# Side-chain changes in a minibinder against a pseudouridine synthase

The target was a pseudouridine synthase from Mycoplasmatota.

Target sequence: MAQIRIEKFIADLTGLSRNEVKAKLKKKAIKVNGIVLSKLIKIDPESDYVEVDNVVVKYEKFQYYMFNKPANFVCANSDPNEATIFDIVGLPNKKFFSFGRLDKDTEGLLILSNDGEMCHKLLSPKNHIPKKYYVKVDKKINSDVLLNNRPIKISDDFIVSKYELEPIDEKSCFLTIYEGKFHQVKRMFGAFGISVLYLKRVQFGNLKLDNSLKLGEIRKLSELEVELLRNEEKQA

Starting binder sequence: GRDWKAFLKELFAGNPALRVAATHVMARARKGKATEREVREVFAQLRREGTPRQIREFRALLAEELERSGMTRELAALDEQ

Computed backbone of the complex, before any changes:
């Protein structure tokens, strides 16, 4: 762990400017490991205990957020022509990114984080992490292939051999897939002349979309929820 | 222009639903693709959930963009709001 200048550490975690941190130093309002600090030093974020105005500055190396993605936003950090998910969330797009992508017109569960190692491992195609969608379609889901979860060819080079379709009514279902091929859900129904009208991801691995989280809202994952993601990473 | 995304993020900081709707309509307007219906719908939502300042500020921003994009029918629909 590299040492960091204490004024940067405090500014990054409290929202104070560097000048405000220097003012706090002059007022003897900064403690490191219980000792009032008299001049700027470098600290180790993982081992040093920093207080400002007797309030602990808590170090969190990684943060993980659940985002209920609305339609009409691309999963990109920036885009010259399209509105992006980072245009509507309050996270810095230099540090945060999405764990994978949902199509522009797809809603639902997306994880936002600064943890690139976890992202890379979870998105590896060999991990086959289940992704569950709520789907509304334009025609009755009456295909024996779909209803019996039989293999579906979606491109010249790919057959979806494992998925679970759970009918809700004639034109809606839950669908669990184990890949992330381009427009996969739409192409699975498209093989039978059925168009997807509405698509919402409701589950990623064992992590479920929070029912109280409104479209466009984010919240921090609990420790339990982060552990659900780590268990998917380990089992891969 | 370029700061309109940051402006809307701040203007609607307390209302993610309005921020989503306003950002979508502005992005559509900048591409010359906003519709009269989209203009009416976002202002219906603004009247239900927004403040007078949010309505005034967004109206001004959207009007400027609709005019710049030559969207005269959509600008007329905005003027009715």
């Amino acid at each position: 762990m590299a040492q960091i200048r204490i004024e940067k550490f405090i500014a990054d975690l409290t929202g104070l400017s560097r000048n405000e941190v220097k003012a706090k130093l002059k007022k003897k309002a900064i403690k490191v490991n219980g000792i009032v600090l008299s001049k700027l030093i470098k600290i180790d974020p993982e081992s040093d205990y920093v207080e400002v105005d007797n309030v602990v500055v808590k170090y969190e190396k990684f943060q993980y957020y659940m985002f209920n993605k609305p339609a009409n936003f691309v999963c990109a950090n920036s885009d010259p022509n399209e509105a992006t998910i980072f245009d509507i969330v309050g996270l810095p797009n230099k540090k945060f990114f999405s764990f994978g992508r949902l199509d522009k017109d797809t809603e639902g569960l997306l994880i936002l984080s600064n943890d690139g190692e976890m992202c890379h491992k979870l998105l590896s195609p060999k991990n086959h992490i289940p992704k569950k969608y709520y789907v509304k379609v334009d025609k009755k889901i009456n295909s024996d292939v779909l209803l019996n979860n039989r293999p579906i060819k979606i491109s010249d080079d790919f057959i979806v051999s494992k998925y679970e379709l759970e009918p809700i009514d004639e034109k809606s279902c839950f669908l669990t897939i184990y890949e992330g091929k381009f427009h996969q859900v739409k192409r699975m129904f498209g093989a039978f002349g059925i168009s997807v009208l509405y698509l919402k991801r409701v589950q990623f691995g064992n992590l479920k979309l929070d029912n109280s989280l409104k479209l466009g809202e984010i919240r921090k994952l609990s420790e339990l929820e982060v552990e659900l993601l780590r268990n998917e990473e380990k089992q891969a | 222009g370029r700061d309109w995304k940051a402006f809307l993020k701040e203007l609607f900081a307390g209302n993610p639903a309005l921020r989503v709707a306003a950002t979508h309509v502005m992005a559509r307007a900048r591409k010359g693709k906003a519709t009269e219906r989209e203009v009416r719908e976002v202002f219906a939502q603004l009247r239900r959930e927004g403040t007078p300042r949010q309505i005034r500020e967004f109206r001004a921003l959207l009007a400027e963009e609709l005019e710049r994009s030559g969207m005269t029918r959509e600008l007329a629909a905005l003027d009715e709001q």

All structures and outcomes described here were predicted computationally, and none has been tested by experiment.

## The flanking lysines and the fourth helix

The first variant combined Lys5Thr in the binder's first helix with Lys31Glu in its second, and predicted affinity decreased. Lys5 had formed a salt bridge with target Asp87 and hydrogen bonds to the backbone of target Asp79 and Glu82, while Lys31 had paired with the Glu82 side chain. Thr5 only grazed Asp87, and Glu31 made no lasting contact. The binder shifted, and its Lys9 also lost its contacts. Removing positive charge beside an acidic surface was a plausible cause, although the two changes could not be separated.

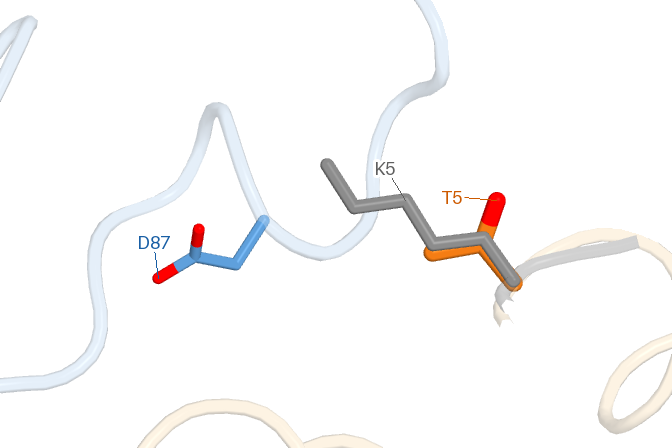
Lys5Thr near target Asp87, with the old binder laid onto the new pose, the old side chain in gray, the new one in orange and target residues in blue. Dashes in these pictures mark polar contacts in a single prediction; some don't hold up in repeat predictions, and the text doesn't count them.

Glu65Ala, in the binder's fourth helix, left predicted affinity essentially unchanged. Neither residue made steady contact with the target, and the starting design remained the parent sequence.

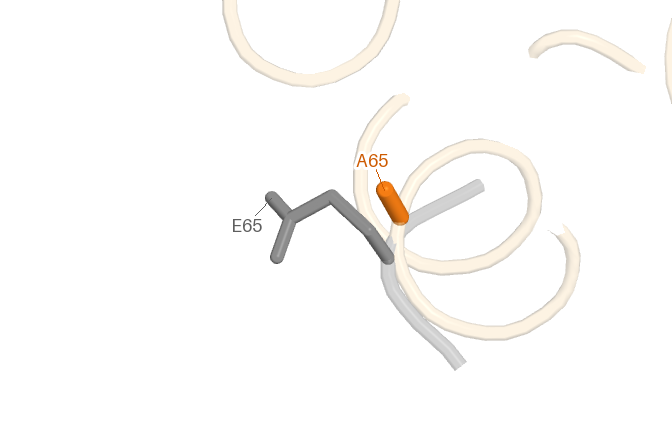
Glu65Ala, with no target residue close enough to be drawn.

## The second helix

Arg19Val and Val20Tyr together were predicted to destabilize the complex greatly. Binder Arg19 had rested against target Ile88 and hydrogen-bonded to its backbone, and Val20 had packed on target Pro70, Phe73 and Ile88. The variant could not be placed on the target with confidence. A valine side chain cannot form hydrogen bonds, and tyrosine may have been too large for the hydrophobic patch, so either change could have been responsible.

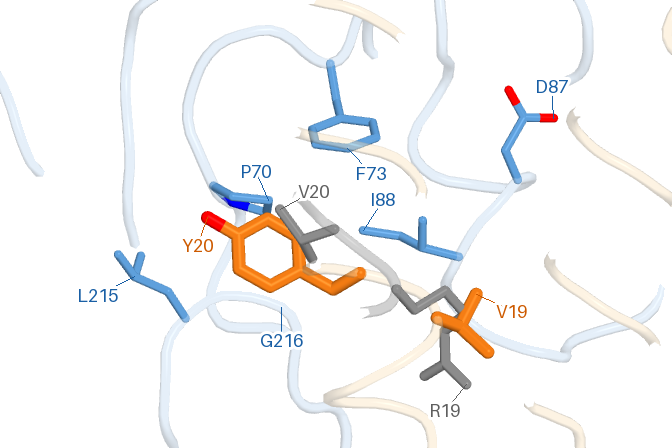
Arg19Val and Val20Tyr with target Pro70, Phe73, Asp87, Ile88, Leu215 and Gly216.

Ala27Gln was computed to be unfavorable. The binder's alanine had only brushed target Ala83, whereas glutamine packed on target Glu82 and hydrogen-bonded to the backbone of Asn81. Elsewhere, binder Lys5 lost its hydrogen bond to target Asp79. The longer side chain may have disturbed the fit against this loop by more than its new contacts were worth.

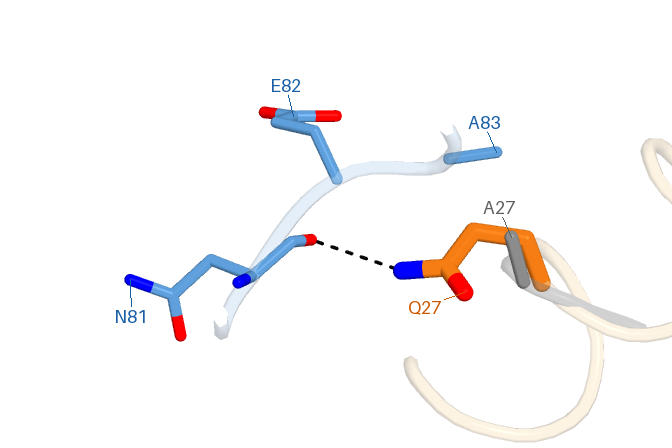
Ala27Gln beside target Asn81, Glu82 and Ala83.

With Arg19Lys, predicted affinity increased, and this variant became the parent sequence. Like arginine, the binder's lysine lay against target Ile88 and hydrogen-bonded to its backbone. The contacts therefore did not explain the gain, although the slimmer positive side chain may have been easier to accommodate.

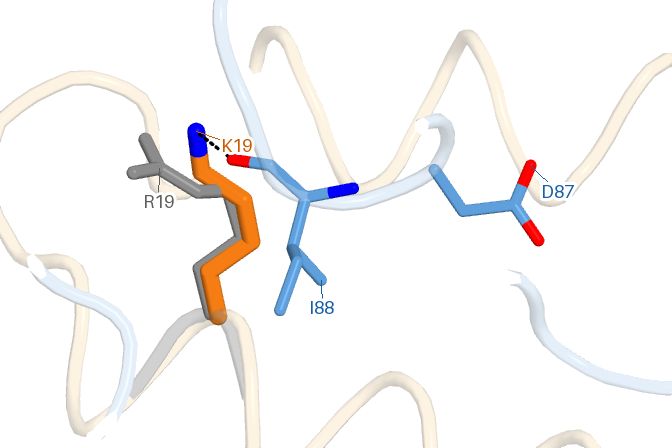
Arg19Lys beside target Asp87 and Ile88.

Ala27Phe was predicted to destabilize the complex. The ring packed on target Glu82 and Ala83, and binder Lys31 gained contact with target Asn81 while moving clear of the like charge of target Lys104. However, binder Lys5 lost its hydrogen bonds to the backbone of target Asp79 and Glu82. Both a polar and an aromatic replacement had now cost Lys5 some of its hold on this loop, suggesting that size was the difficulty at position 27.

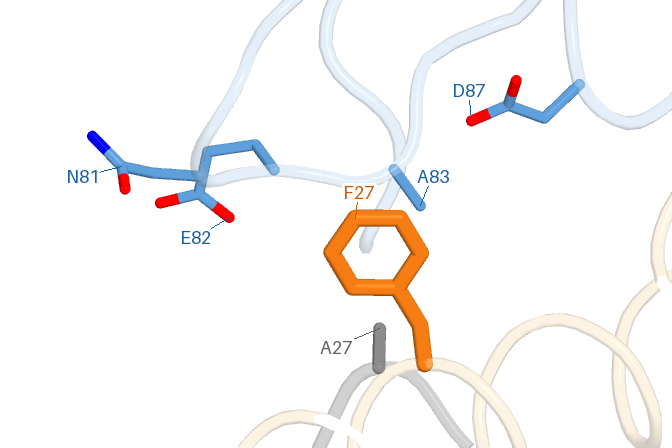
Ala27Phe with target Asn81, Glu82, Ala83 and Asp87.

Pairing the reversion Lys19Arg with Asp79Arg, in the binder's fifth helix, decreased predicted affinity. Arg19 made the same contacts with target Ile88 as lysine had, and binder position 79 had no steady contact before or after. The result agreed with the earlier preference for lysine at position 19, and the effect of Asp79Arg alone remained unknown.

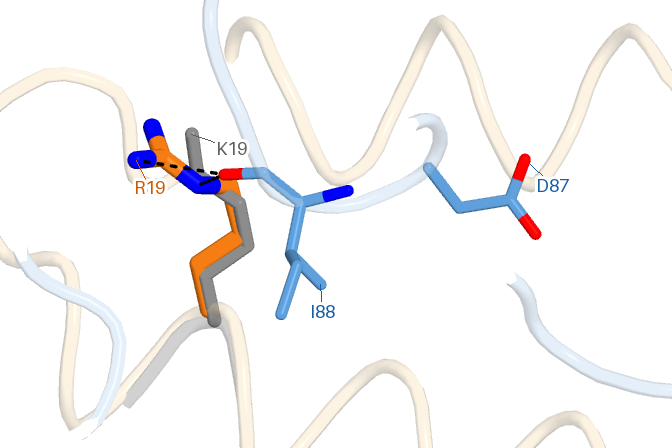
Lys19Arg beside target Asp87 and Ile88.

The combination of Val20Gln and Lys31Tyr was computed to be strongly unfavorable. In the parent sequence, Val20 packed on target Pro70 and Phe73, and Lys31 formed a salt bridge with target Glu82. No reliable binding geometry emerged for the variant. It placed a polar amide where a hydrophobic group had been and also removed a charge pair, and either could have undermined the interface.

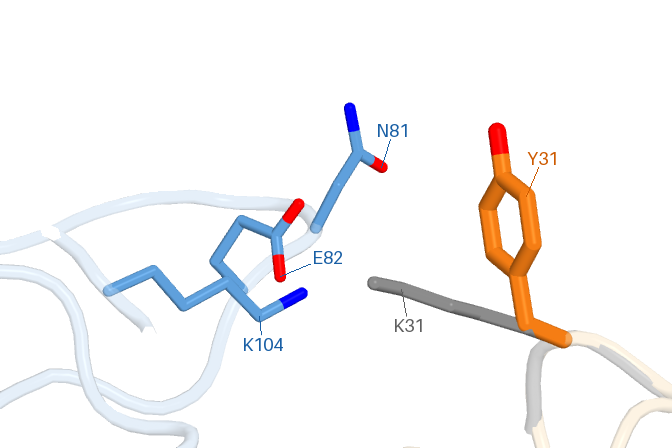
Lys31Tyr near target Asn81, Glu82 and Lys104, with the variant laid onto the earlier design's pose.

## The surface around target Phe73 and Ile88

Predicted affinity decreased sharply when Lys9Gln was combined with Thr23Leu. Binder Lys9 had hydrogen-bonded to the backbone of target Phe86 and Val89; glutamine bonded to the backbone of Asp87 instead, still packing on that residue. Leu23 kept threonine's contact with target Phe73 but exchanged Ile88 for Asp87, while binder Val20 gained contact with Ile88. The loss may have reflected the altered hydrogen bonding, a larger nonpolar group beside an aspartate, or both.

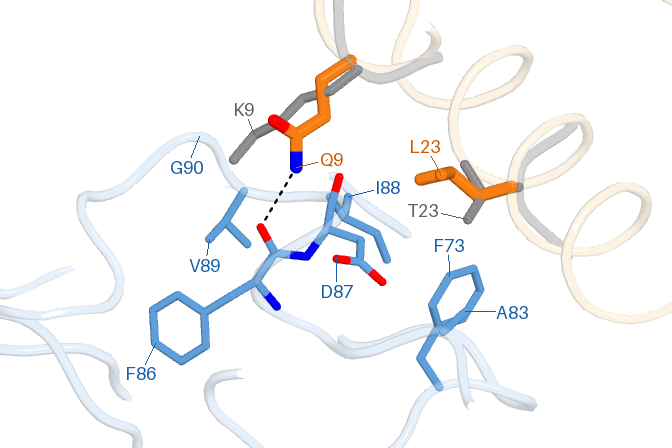
Lys9Gln and Thr23Leu with target Phe73, Phe86, Asp87, Ile88 and Val89.

Val20Ala alone produced a large decrease in predicted affinity. Alanine still touched target Pro70 and Phe73, and binder Pro16 gained contact with target Gly216, but binder Lys5 lost its hydrogen bonds to target Asp79 and Glu82. Valine's branched side chain probably filled the hydrophobic patch more completely and helped to seat the rest of the binder.

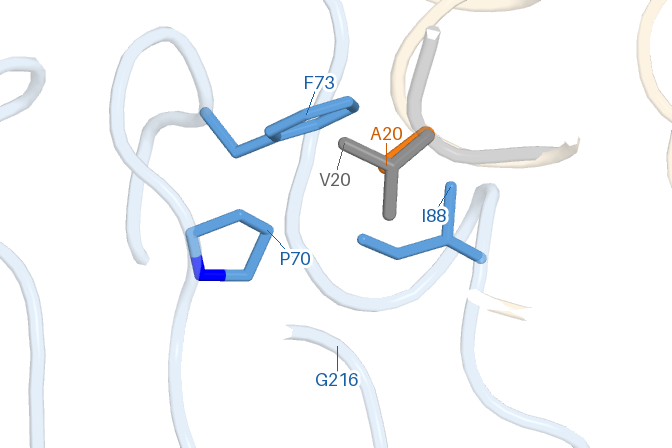
Val20Ala with target Pro70, Phe73, Ile88 and Gly216.

The change His24Arg was computed to be unfavorable. The binder's histidine had packed on target Asn72, and arginine replaced that contact with a hydrogen bond to the backbone of target Ala71. A compact ring lying against this loop appeared to be worth more than a hydrogen bond made by a long, flexible side chain.

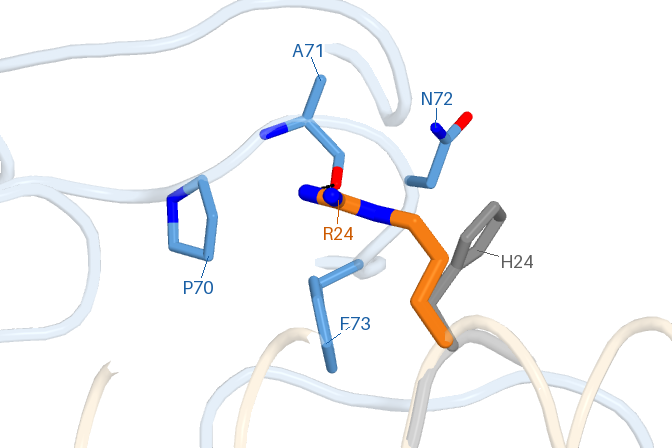
His24Arg beside target Pro70, Ala71, Asn72 and Phe73.

Pro16Arg, near the start of the binder's second helix, was predicted to destabilize the complex severely. Proline had packed on target Glu217, whereas arginine lay against Gly216 and hydrogen-bonded to the backbone of Ile88 and Val89. Binder Val20 gained contact with Ile88, but Lys9 lost its hydrogen bonds to target Phe86 and Val89, and Lys19 lost its bond to Ile88. Arginine seemed to compete for backbone groups that the lysines already served, and proline's rigidity may also have been missed.

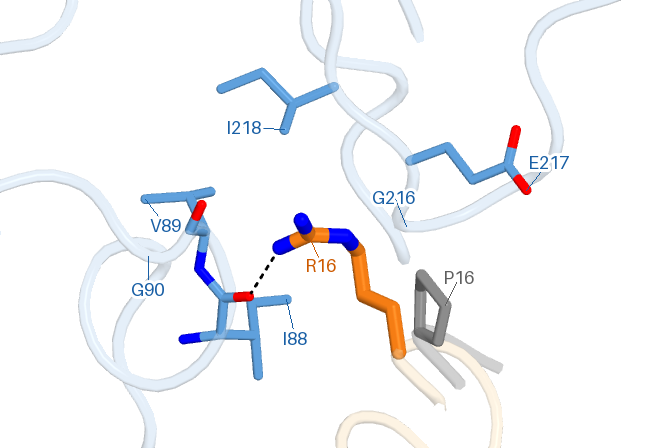
Pro16Arg with target Ile88, Val89, Gly90, Gly216 and Glu217.

Ala63Glu was computed to be about neutral and was not retained. Like position 65, this site in the binder's fourth helix made no lasting contact with the target with either residue.

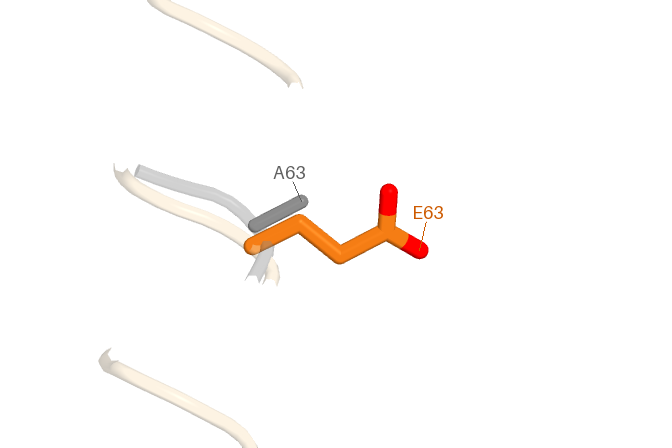
Ala63Glu, with no target residue near enough to be shown.

Thr23His was computed to be highly unfavorable. The binder's threonine had packed between target Phe73 and Ile88, and with histidine there the prediction gave no trustworthy arrangement of the two proteins. The ring was probably too bulky for the space, which would also fit the result of the variant containing Leu23.

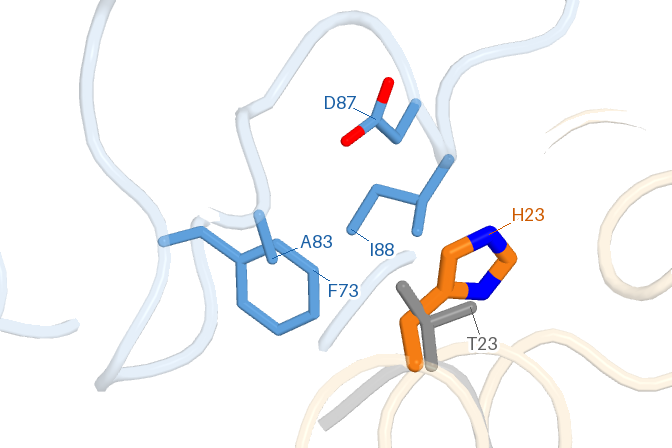
Thr23His with target Phe73, Ala83, Asp87 and Ile88.

## The first two helices around target Asp87 and Ile88

Met26Gln, in the binder's second helix, greatly increased predicted affinity and gave a new parent sequence. Neither methionine nor glutamine contacted the target steadily, but the binder shifted on its surface. Binder Lys5 gave up its salt bridge with target Asp87 and its hydrogen bonds to Asp79 and Glu82, bonding instead to the backbone of Phe86. Binder Trp4 came to rest on target Asp87, and Pro16 reached target Lys214. The benefit was presumably indirect, perhaps arising from how the binder's helices settled, but the contacts did not reveal why glutamine caused the shift.

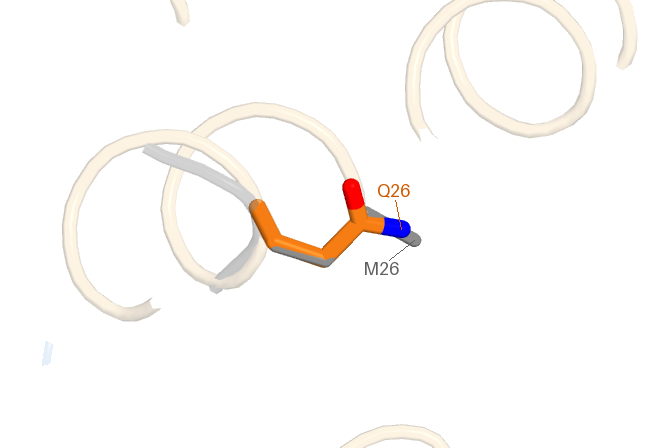
Met26Gln, with the old binder laid onto the new pose and no target residue close enough to be drawn.

Lys5Gln together with Lys9Arg was predicted to stabilize the complex, and both changes were carried forward. Binder Gln5 preserved the lysine's hydrogen bond to the backbone of target Phe86 and its packing on Asp87. With the salt bridge already gone, a neutral hydrogen-bond donor apparently sufficed. Lys9 had no steady contact in this parent sequence, and Arg9 just reached target Ile88 and Gly90. Binder Lys19 also gained packing on Ile88 and a hydrogen bond to the backbone of target Gly216. The improvement could not be assigned to either change alone.

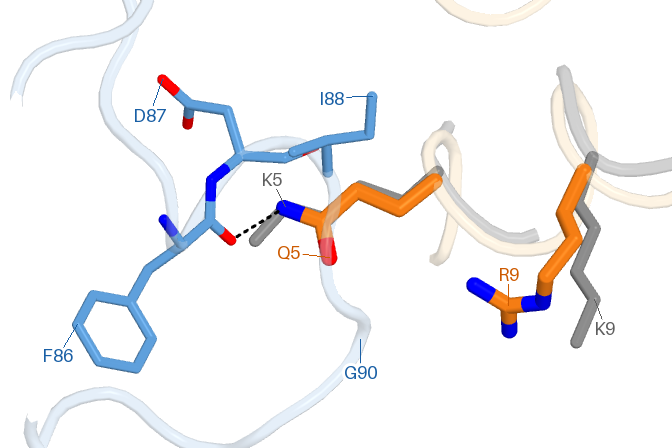
Lys5Gln and Lys9Arg with target Phe86, Asp87, Ile88 and Gly90.

Val20Leu combined with Thr23Ser decreased predicted affinity. Binder Leu20 kept valine's contact with target Pro70 but left Phe73 and Ile88 for Leu215 and Gly216. Ser23, lacking threonine's methyl group, lost Phe73 and only skimmed Ile88. Binder His24 gained contact with target Ala83, but Lys19 lost both its packing on Ile88 and its bond to Gly216. Together, the changes seemed to loosen the packing at the hydrophobic center of the interface.

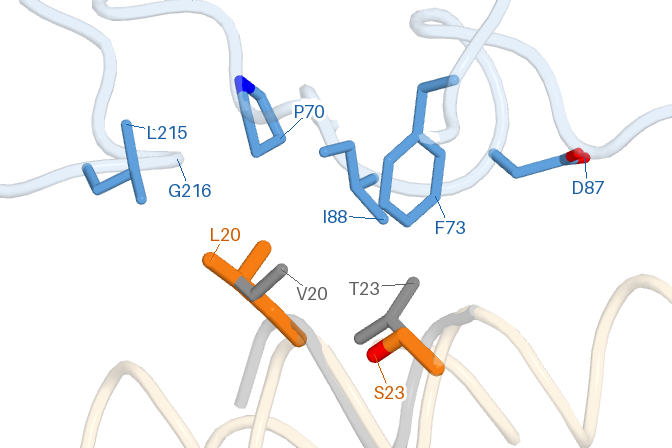
Val20Leu and Thr23Ser with target Pro70, Phe73, Ile88, Leu215 and Gly216.

## Requirements of the binding site

The best design overall carried Lys5Gln, Lys9Arg, Arg19Lys and Met26Gln. Its predicted affinity was much higher than that of the starting design, and its interface was modelled with confidence.

Final binder sequence: GRDWQAFLRELFAGNPALKVAATHVQARARKGKATEREVREVFAQLRREGTPRQIREFRALLAEELERSGMTRELAALDEQ

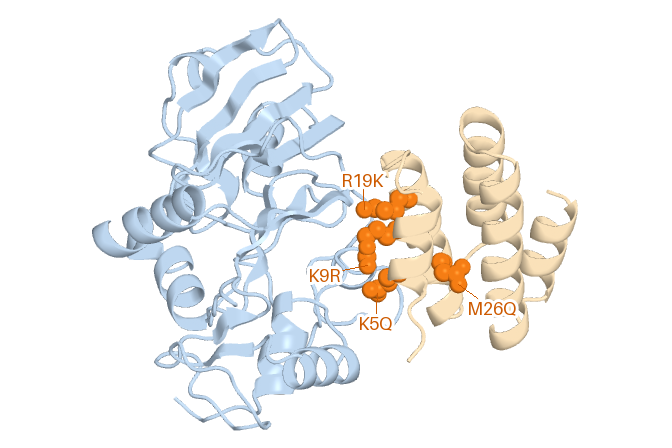
The whole final complex, with the target in pale blue, the binder in pale orange and the side chains that differ from the start as orange spheres.

The predictions favored a closely fitted center, in which binder Val20 and Thr23, both small and branched at the β-carbon, covered the patch formed by target Pro70, Phe73 and Ile88. Every variant that altered either residue had lower predicted affinity, although only Val20Ala and Thr23His were tested alone. Beside them, the predictions favored the binder's His24 ring against target Asn72 and Phe73, Pro16 against Lys214 and Glu217, and the small Ala27 against Ala83 and Asp87. Lysine was preferred to arginine at position 19, where it ultimately packed on target Ile88 and bonded to the backbone of Gly216.

Around this center, the modelled interface relied on hydrogen-bond donors and positive charge. Binder Gln5 bonded to the backbone of target Phe86 and, with Trp4, packed on Asp87, while Arg9 lay at the margin. Binder Lys31 bonded to the backbone of target Asp79 and Glu82 and formed a salt bridge with Asp87, and binder Arg28 and Lys33 hydrogen-bonded to target Asn81. Glutamine was strongly favored over methionine at position 26, despite making no steady contact itself.

The predictions argued against enlarging binder positions 23 and 27, shrinking position 20, and placing arginine at 16 or 24. Less directly, they argued against replacing Lys31, which was only changed in combination. New hydrogen bonds did not improve predicted affinity when they came at the cost of existing contacts, and the changes tried in the fourth helix made little difference.